Substitutions in a nanobody modelled against an aspartate/glutamate racemase

The starting design is a 120-residue nanobody (VHH) set against an aspartate/glutamate racemase from Actinomycetes, of which the sequence used may be a single domain. Every structure and every effect on binding described here is computed, not measured. Numbering runs sequentially along each chain and follows no antibody scheme.

Target sequence: MRTIGLLHGMSSVAMVDYYRRINDRVNELRGGHERAELVLSCVNFGVIERCVRAEAWDEAGQYLAGKARGLQRAGADFIACGSNTMHRVAPVIEAAITVPFLHIADVVATTATDIASG

Starting design: EVQLVESGGGLVQAGGSLRLSCAASGFTYSIVKSYWYRQAPGKEREWVAAINSDGSTNYADSVKGRFTISRDNSKNTVYLQMNSLKPEDTAVYYCNVFTLGPGYDPDQYWGQGTQVTVSS

Here is the predicted structure of the unmutated complex.
């Protein structure tokens, strides 16, 4: 069983779109009533905005790393985020978790492999 | 059968360089994220570097400016160029790759590890 962790809070419109696309893709491929297993951390945009304005990137990173650890504890097998702001602090997040941290675009655009068999 | 084979480790003097390789084969799905981790004796495994599908890279603070992660998609190989090596870099280095199938079916693969020893 796979659980997708979504780290979000910058745009609810974008999150709803990603949620729909992920679930529609799972249902298209698996049929019936199949849906994705998801956990979502909606962060307080006000905290991030204040950090960005103050260029307090260490503080933003620790805040987001805490949320990422929470998603992992909730069972996320990988964590995806679409915000460029969150990717600016990716090293702090990567250091805080042991599951993969991905761009949301990679999640929603997943296709059959290009990898050559040996 | 999926395989990850690390190579390029060895013994090197402080200040020297090594280039690690991680050759991937047998994958059905595209690699969307690749990592290097390391584990020193008596310590927890720690993240060293990451490369995203778009080629962007991230590094742990302890290796920034000295290590470079890269990949060659034509060879399905991920590299770690390690310059200005320090005794603190002594560890077993592990390649880790992540694939995501069409239904968001994740698979994570680890290599066997390659030893890097940096003498003072």
């Amino acid at each position: 069983m796979r659980t997708i962790g979504l780290l979000h809070g910058m745009s609810s419109v974008a999150m709803v779109d990603y949620y729909r696309r992920i679930n529609d893709r799972v249902n298209e491929l698996r049929g019936g009533h199949e849906r994705a297993e998801l956990v979502l951390s909606c962060v307080n945009f006000g905290v991030i905005e204040r950090c960005v304005r103050a260029e307090a990137w260490d503080e933003a990173g620790q805040y987001l790393a805490g949320k990422a650890r929470g998603l992992q504890r909730a069972g996320a097998d990988f964590i995806a985020c679409g915000s460029n702001t969150m990717h600016r602090v990716a090293p702090v997040i990567e250091a805080a978790i042991t599951v993969p941290f991905l761009h949301i675009a990679d999640v929603v655009a997943t296709t059959a492999t290009d990898i050559a068999s040996g | 059968e999926v395989q990850l084979v690390e190579s390029g480790g060895g013994l090197v003097q402080a200040g020297g360089s090594l280039r690690l390789s991680c050759a991937a084969s047998g994958f059905t799905y595209s690699i969307v994220k690749s990592y290097w981790y390391r584990q020193a004796p008596g310590k927890e495994r720690e993240w060293v570097a990451a490369i995203n599908s778009d080629g962007s890279t991230n590094y742990a603070d302890s290796v920034k400016g000295r290590f470079t992660i890269s990949r060659d998609n034509s060879k399905n190989t991920v590299y770690l160029q390690m310059n200005s090596l320090k005794p603190e870099d002594t560890a077993v280095y592990y390649c880790n790759v992540f694939t995501l199938g069409p239904g968001y079916d994740p698979d994570q693969y680890w290599g066997q590890g390659t030893q890097v020893t940096v003498s003072s």

The nanobody covers two adjoining surfaces. On one, its CDR1 residues Lys33 and Tyr35 engage the target's Glu94 and the backbone of Phe101, framework Trp47 rests on the helix bearing Pro91 and Ala95, and Ser53 of CDR2 hydrogen-bonds to the target's Asp106. On the other, CDR3 lays Phe98, Leu100 and Tyr104 across a largely hydrophobic patch that includes the target's Ile4, Ile22, Val26, Phe78 and Val107, while binder Asp107 pairs with the target's Arg2. Each round is compared with the best design so far, called the reference, and substitutions always refer to the binder.

Round 1. For p.Ser53Ala + p.Asp54Thr + p.Leu100Phe, the predicted binding outlook is strongly negative. The variant cannot be placed reliably on the target. Alanine lacks the hydroxyl that Ser53 offers the target's Asp106, and phenylalanine may be too bulky where Leu100 fits against target Phe78, Val107 and Thr110. Asp54 has no lasting contact to lose, but the three effects cannot be separated.

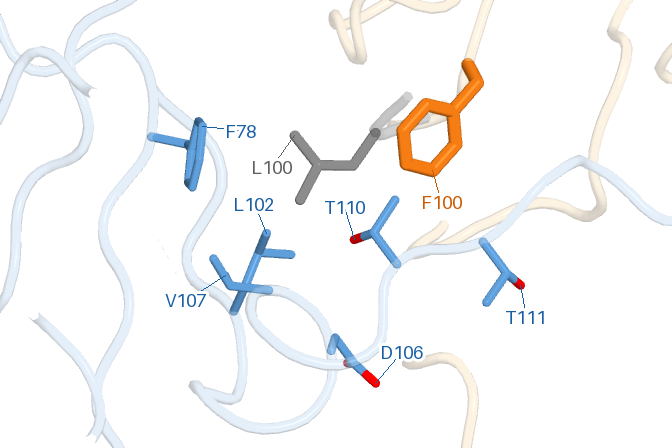
p.Leu100Phe overlaid on the earlier pose near target Phe78, Val107 and Thr110, with the old side chain gray, the new one orange and target residues blue. Throughout, dashed lines are the polar contacts of just the one model drawn; some don't hold up in repeat predictions, and the text doesn't count them.

Round 2. Carrying p.Gly103Leu, the binder is expected to attach much less firmly. Gly103 in CDR3 only grazes the target's Val26, Leu29 and Arg30, and the leucine variant finds no dependable pose. Glycine permits backbone angles that other residues resist, so this version of the loop may need its flexibility.

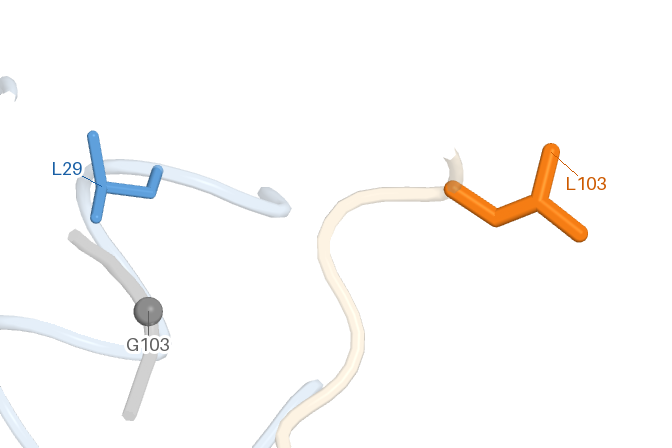
p.Gly103Leu overlaid on the earlier pose beside target Leu29.

Round 3. With the reference as the baseline, p.Lys33Gln sharply lowers predicted affinity. Lys33 forms a salt bridge with the target's Glu94, hydrogen-bonds to the Phe101 backbone and lies against Leu102. Glutamine can donate hydrogen bonds but is shorter and uncharged, and no convincing complex emerges, suggesting that polarity alone is insufficient.

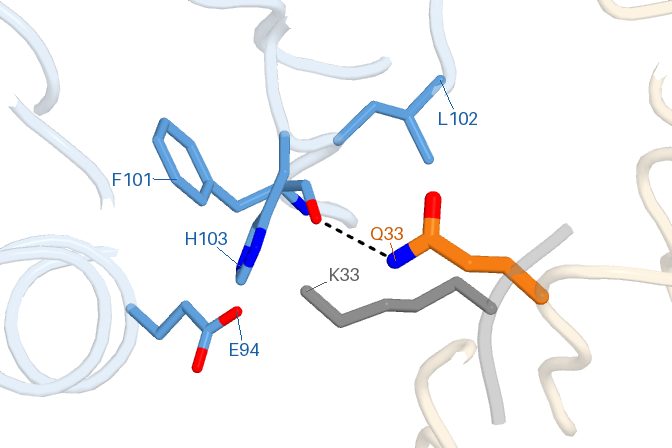
p.Lys33Gln with target Glu94, Phe101 and Leu102.

Round 4. When p.Tyr35Trp + p.Tyr59Leu + p.Asp105Phe is introduced, modelled binding declines. Trp35 retains a hydrogen bond to the target's Glu94 but not the one tyrosine makes to the Phe101 backbone. Leu59 gives up a faint contact with target Pro91, while Phe105 in CDR3 gains Met1, Arg2 and Ile4. The pose shifts: binder Val32 and Phe98 find new contacts, but Phe98 leaves the target's Pro100, and Leu100 leaves Phe78 and Val107. The added packing apparently fails to repay this disruption.

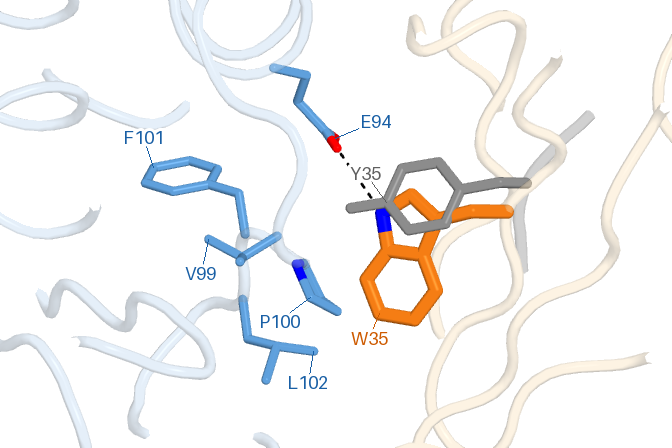
p.Tyr35Trp with target Glu94, Pro100, Phe101 and Leu102.

Round 5. The computed outlook for p.Lys33Asn is strongly negative. Again the binder has no well-defined placement. Asparagine is neutral and shorter even than glutamine, which strengthens the inference that this position needs both length and positive charge to engage the target's Glu94 and Phe101.

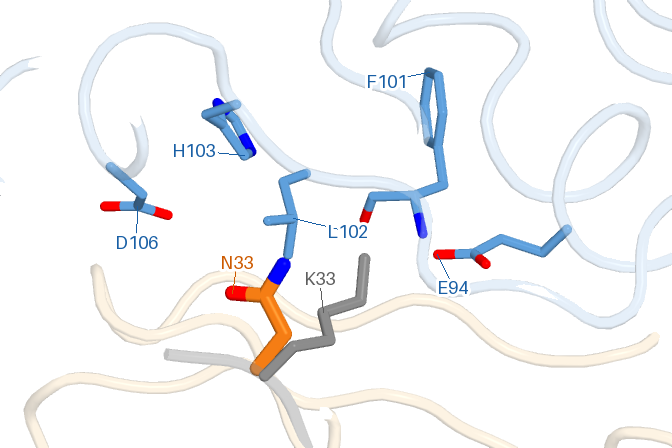
p.Lys33Asn overlaid on the earlier pose near target Glu94, Phe101 and Leu102.

Round 6. Carrying p.Ser30Thr + p.Tyr104Phe + p.Asp107Tyr, the binder is predicted to attach more firmly. Phe104 keeps the tyrosine's contacts with target Ile4, Ile22, Arg25, Val26 and Val107 and adds Thr111; a ring without a hydroxyl plausibly suits this mostly nonpolar pocket. The gain comes despite the loss of binder Ser30's hydrogen bond to the target's Asp114 backbone, Asp107's salt bridge to Arg2 and Leu100's contact with Thr110. No substitution can be credited alone, and all three enter the reference.

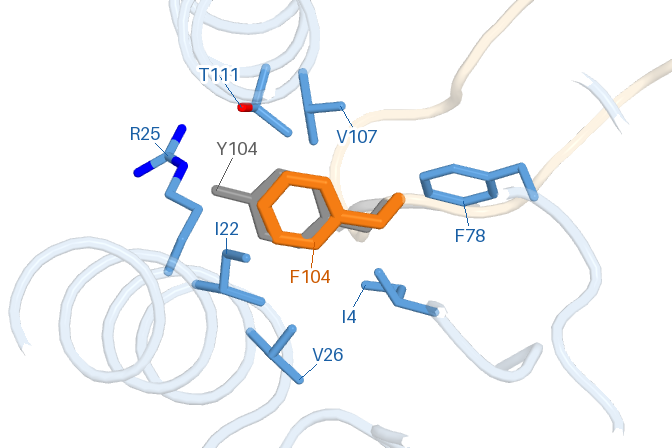
p.Tyr104Phe among target Ile4, Ile22, Arg25, Val26, Val107 and Thr111.

Round 7. Against this new baseline, p.Pro106Gly raises predicted affinity. The CDR3 proline leans on the target's Arg2 and Phe78. Glycine surrenders that packing but hydrogen-bonds to Arg2 through its backbone, and the neighbouring binder Tyr107 now settles against the same arginine. Freeing the backbone from the proline ring probably lets the loop fit better, and the substitution is carried forward.

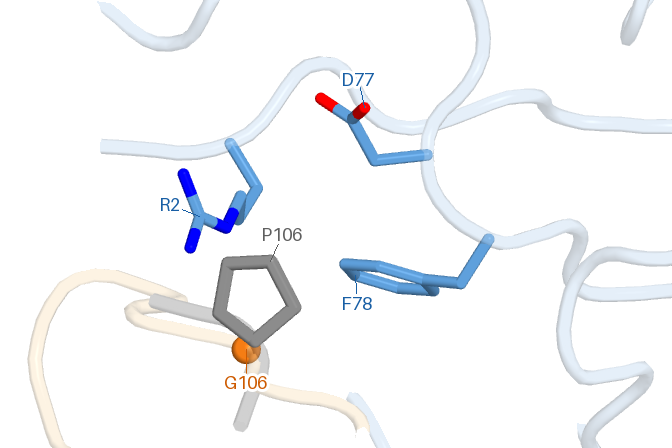
p.Pro106Gly with target Arg2, Asp77 and Phe78.

Round 8. When p.Leu100Gln is introduced, predicted binding falls steeply. Leucine sits on the target's Phe78 and Val107, whereas glutamine touches only Thr110, and binder Ser53 also loses its hydrogen bond to target Asp106. An amide is costly to bury among nonpolar groups, which likely explains its withdrawal from the patch.

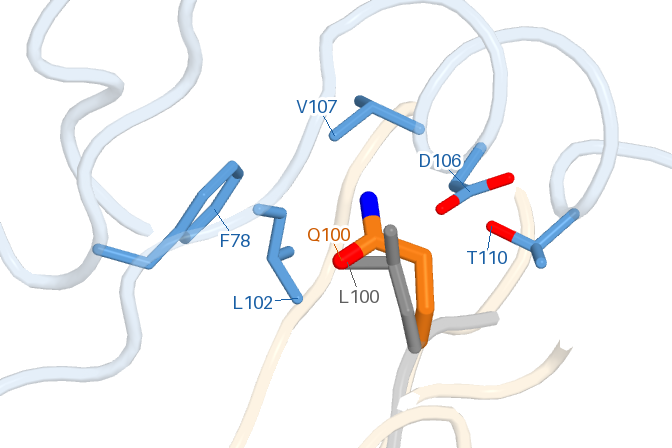
p.Leu100Gln with target Phe78, Val107 and Thr110.

Round 9. For p.Gly103Leu on the present reference, the binding outlook is likely neutral. Leucine turns glycine's glancing contacts into packing on the target's Val26, Leu29 and Arg30, without a net predicted gain, and is not retained. The contrast with round 2 shows that glycine is not an absolute requirement; the intervening changes, most of them in CDR3, may have made room.

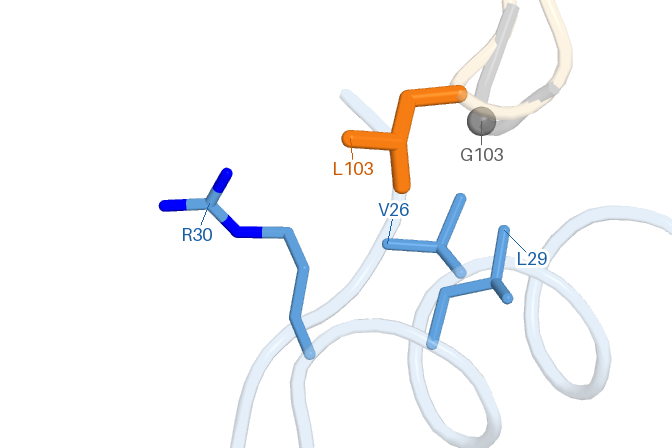
p.Gly103Leu with target Val26, Leu29 and Arg30.

Round 10. Carrying p.Phe98Trp, the binder is expected to hold less firmly. Both rings contact the target's Phe78, Pro100 and Leu102. Elsewhere, binder Val32 and Asn52 gain contacts with target Asp106 and His103, but Tyr107 parts from Arg2 and Gln108 from Pro100. The larger indole seems to displace the end of CDR3 without reaching any new partner itself.

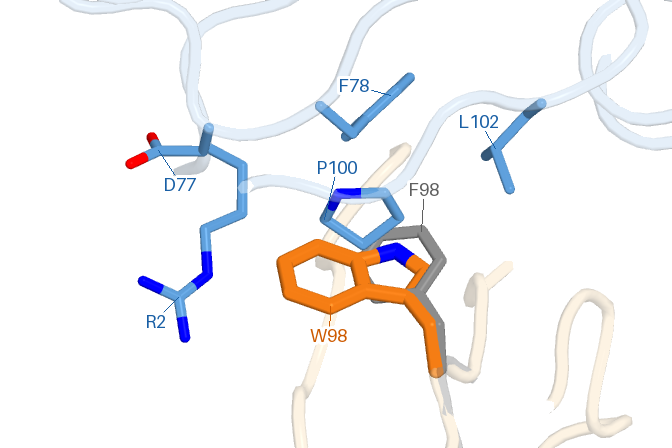
p.Phe98Trp with target Phe78, Pro100 and Leu102.

Round 11. Relative to the reference, p.Pro102Phe lowers computed affinity. The CDR3 proline merely brushes the target's Leu29, while phenylalanine reaches Thr113 and Asp114. These polar residues may be poor partners for an aromatic ring, though the contacts alone do not account for the decline.

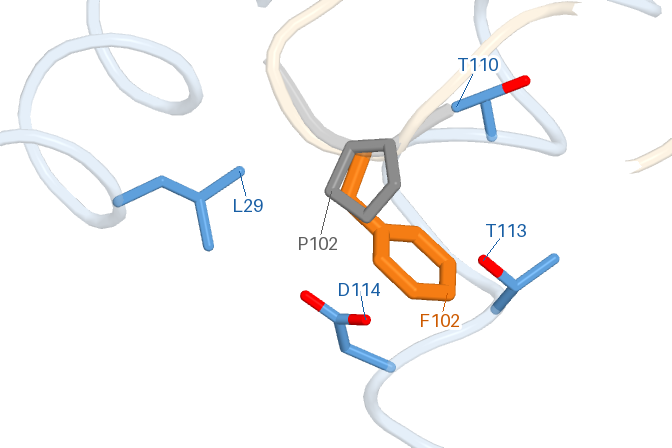
p.Pro102Phe with target Leu29, Thr113 and Asp114.

Round 12. When p.Ser56Glu + p.Pro102Glu + p.Tyr107Gln is introduced, predicted binding holds steady. Glu56 gives CDR2 a new hydrogen bond to the target's His87, Glu102 lies against Leu29, and Gln107 replaces packing on Arg2 with a hydrogen bond. Polar contacts at the rim compete with water and may therefore yield little. The reference is unchanged.

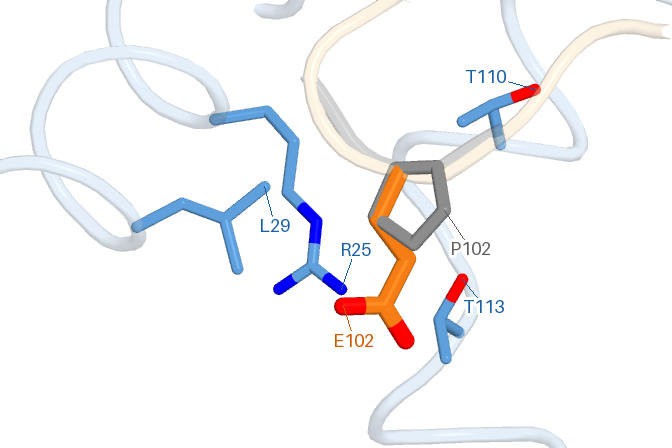
p.Pro102Glu with target Arg25, Leu29, Thr110 and Thr113.

Round 13. The modelled outlook for p.Ser53Phe + p.Gly106Arg + p.Tyr107Gln is strongly negative. No trustworthy pose is obtained. Phe53 cannot hydrogen-bond to the target's Asp106, and Arg106 brings bulk and like charge to a spot where glycine approaches the target's Arg2. Gln107 is the least suspect, having been accommodated in round 12.

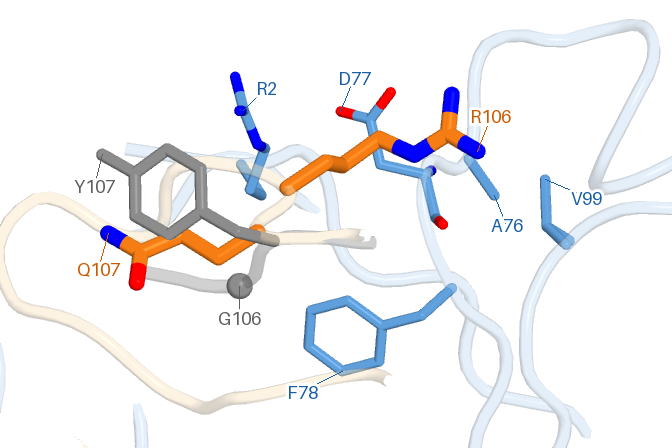
p.Gly106Arg + p.Tyr107Gln overlaid on the earlier pose near target Arg2, Asp77 and Phe78.

Round 14. Carrying p.Lys33Trp + p.Tyr35Asp + p.Leu100Tyr, the binder is predicted to attach far less firmly. Its position on the target becomes uncertain. Trp33 removes the salt bridge to the target's Glu94, Asp35 replaces a hydrogen-bond donor with a charge that should repel that glutamate, and Tyr100 brings a large, polar-tipped ring to target Phe78 and Val107. Any of these could be responsible.

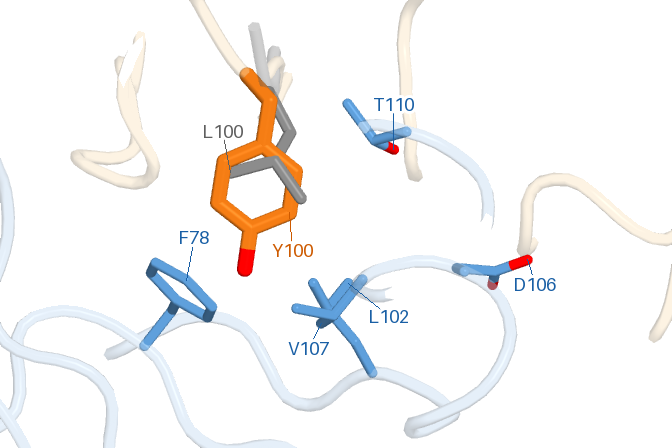
p.Leu100Tyr overlaid on the earlier pose near target Phe78, Leu102 and Val107.

Round 15. With the reference as the baseline, p.Asn52Arg + p.Gly106Ser + p.Gln108Arg greatly lowers predicted affinity. Yet Arg52 in CDR2, replacing a marginal contact, forms a salt bridge with the target's Asp106 and rests on His103. Ser106 keeps the backbone bond to target Arg2 and adds packing there and on Phe78, while Arg108 stays on Pro100 and bonds to the Thr98 backbone. Only binder Tyr107's contact with Arg2 disappears, so the contacts leave a decline of this size unexplained.

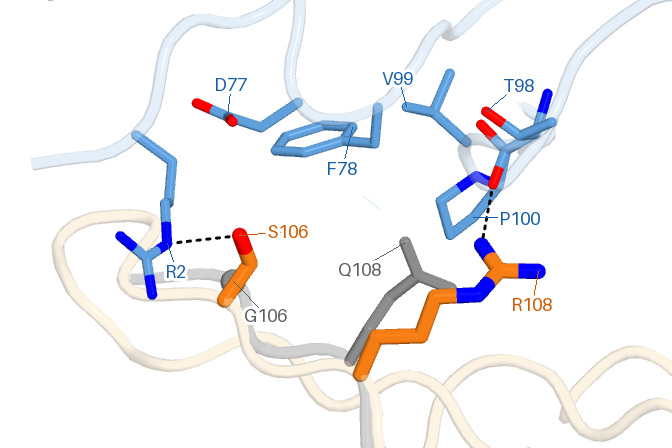
p.Gln108Arg + p.Gly106Ser with target Arg2, Phe78, Thr98 and Pro100.

Round 16. When p.Ser53Arg + p.Ser56Thr + p.Tyr107Lys is introduced, computed binding is essentially unchanged. Arg53 lies against the target's Asp106 in place of serine's hydrogen bond, Thr56 remains out of contact, and Lys107 lets go of target Arg2. Neither lost interaction appears indispensable, although arginine's charge near the aspartate may compensate. The set is not adopted.

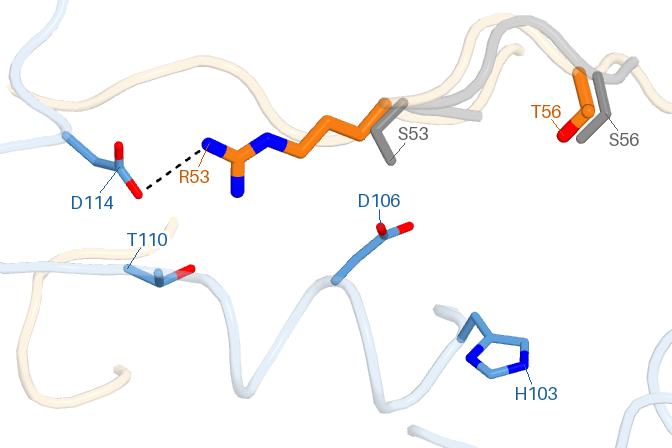
p.Ser53Arg + p.Ser56Thr with target His103, Asp106 and Thr110.

Round 17. For p.Val32Lys + p.Ser34Thr + p.Gly103Leu, the binding outlook is likely positive. In CDR1, Lys32 keeps valine's packing on the target's Leu102 and extends to form a salt bridge and a backbone hydrogen bond with Asp106, plus a hydrogen bond with Thr110. Binder Lys33 comes off Leu102, Thr34 makes no steady contact, and Leu103 rests on target Leu29 and Arg30. Since Leu103 alone is neutral in round 9, the lysine is the most plausible source of the gain, though it is not tested separately. All three join the reference.

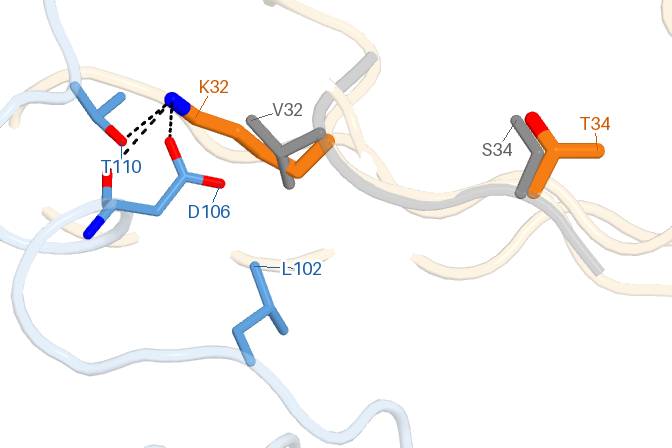
p.Val32Lys + p.Ser34Thr with target Leu102, Asp106 and Thr110.

Round 18. Carrying p.Thr28Tyr + p.Pro102Asp + p.Gly106Leu, the binder is expected to attach much more weakly. The variant yields no reliable complex. In the current reference, Pro102 packs against the target's Thr111 and Ala112 and bonds through its backbone to Arg25, a setting that may no longer suit an acid. Leu106 could hinder the approach to target Arg2, and Tyr28 adds bulk where CDR1 just skims Asp114 and Ile115. Their shares remain unresolved.

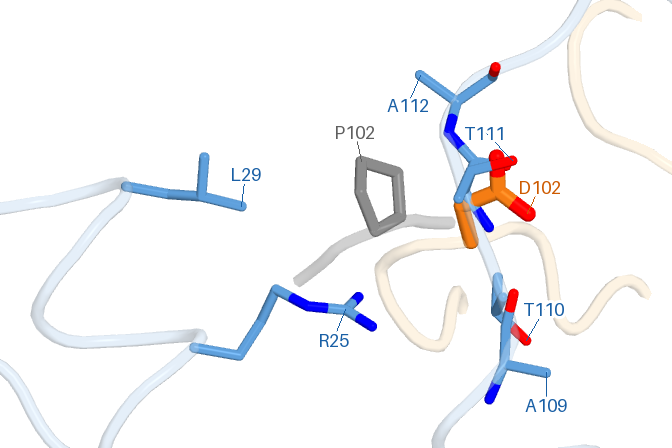
p.Pro102Asp overlaid on the earlier pose near target Arg25, Thr111 and Ala112.

Round 19. Relative to the reference, p.Lys33Arg + p.Ser53Asn + p.Phe98Tyr markedly lowers predicted affinity. Although each change is fairly conservative, no credible pose results. Arg33 keeps the charge but may not fit between the target's Glu94 and Phe101 backbone, Asn53 alters the donor facing Asp106, and Tyr98 adds a hydroxyl among Phe78, Pro100 and Leu102. These remain inferences, as the three change together.

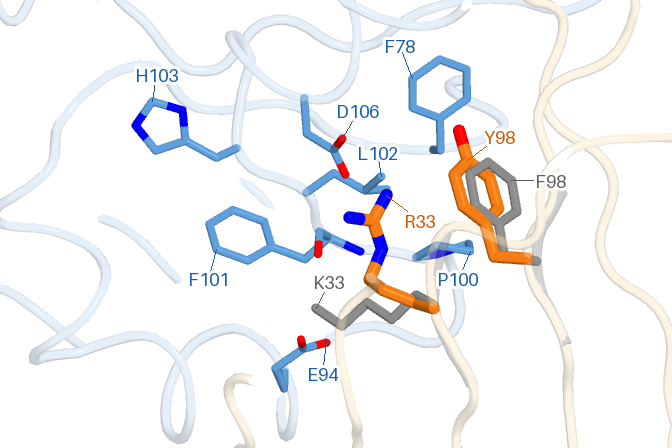
p.Phe98Tyr + p.Lys33Arg overlaid on the earlier pose near target Phe78, Glu94, Pro100, Phe101 and Leu102.

The best design overall is the reference from round 17, which differs from the start by p.Ser30Thr + p.Val32Lys + p.Ser34Thr + p.Gly103Leu + p.Tyr104Phe + p.Pro106Gly + p.Asp107Tyr. It is predicted to bind far better than the starting design, and its interface is modelled with confidence.

Final design: EVQLVESGGGLVQAGGSLRLSCAASGFTYTIKKTYWYRQAPGKEREWVAAINSDGSTNYADSVKGRFTISRDNSKNTVYLQMNSLKPEDTAVYYCNVFTLGPLFDGYQYWGQGTQVTVSS

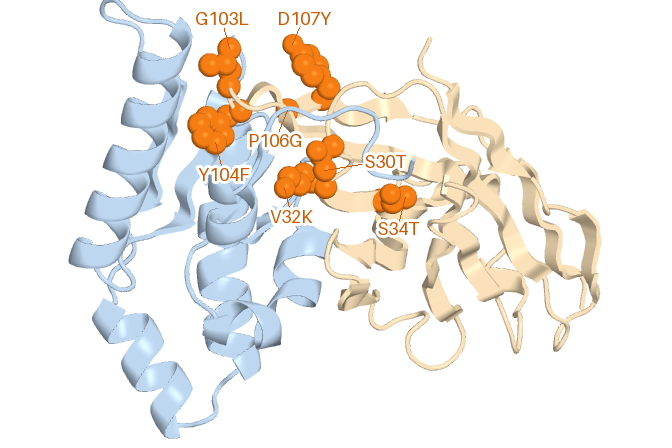
The whole final complex, with the target pale blue, the binder pale orange and the side chains that differ from the start as orange spheres.

The predictions favor a binder that meets this target's acidic residues with well-placed donors and its hydrophobic patch with closely fitting nonpolar side chains. In CDR1, that means Lys33 and Tyr35 facing the target's Glu94 and Phe101 backbone, and probably Lys32 facing Asp106 and Thr110, supported by Ser53 in CDR2 and framework Trp47. In CDR3, it means Phe98 and Leu100 over the target's Phe78, Phe104 in the pocket lined by Ile4, Ile22 and Val26, and a flexible Gly106 whose backbone can reach Arg2. Binder positions 56 and 107 appear permissive, and leucine at 103 depends on the surrounding sequence.

The predictions disfavor replacing Lys33, putting a polar side chain at binder position 100, enlarging Phe98, placing phenylalanine at 102 and, less certainly, exchanging Tyr35 or adding a side chain at 106. Extra contacts, even salt bridges, do not by themselves improve predicted binding; they seem to help most when the central interactions stay in place.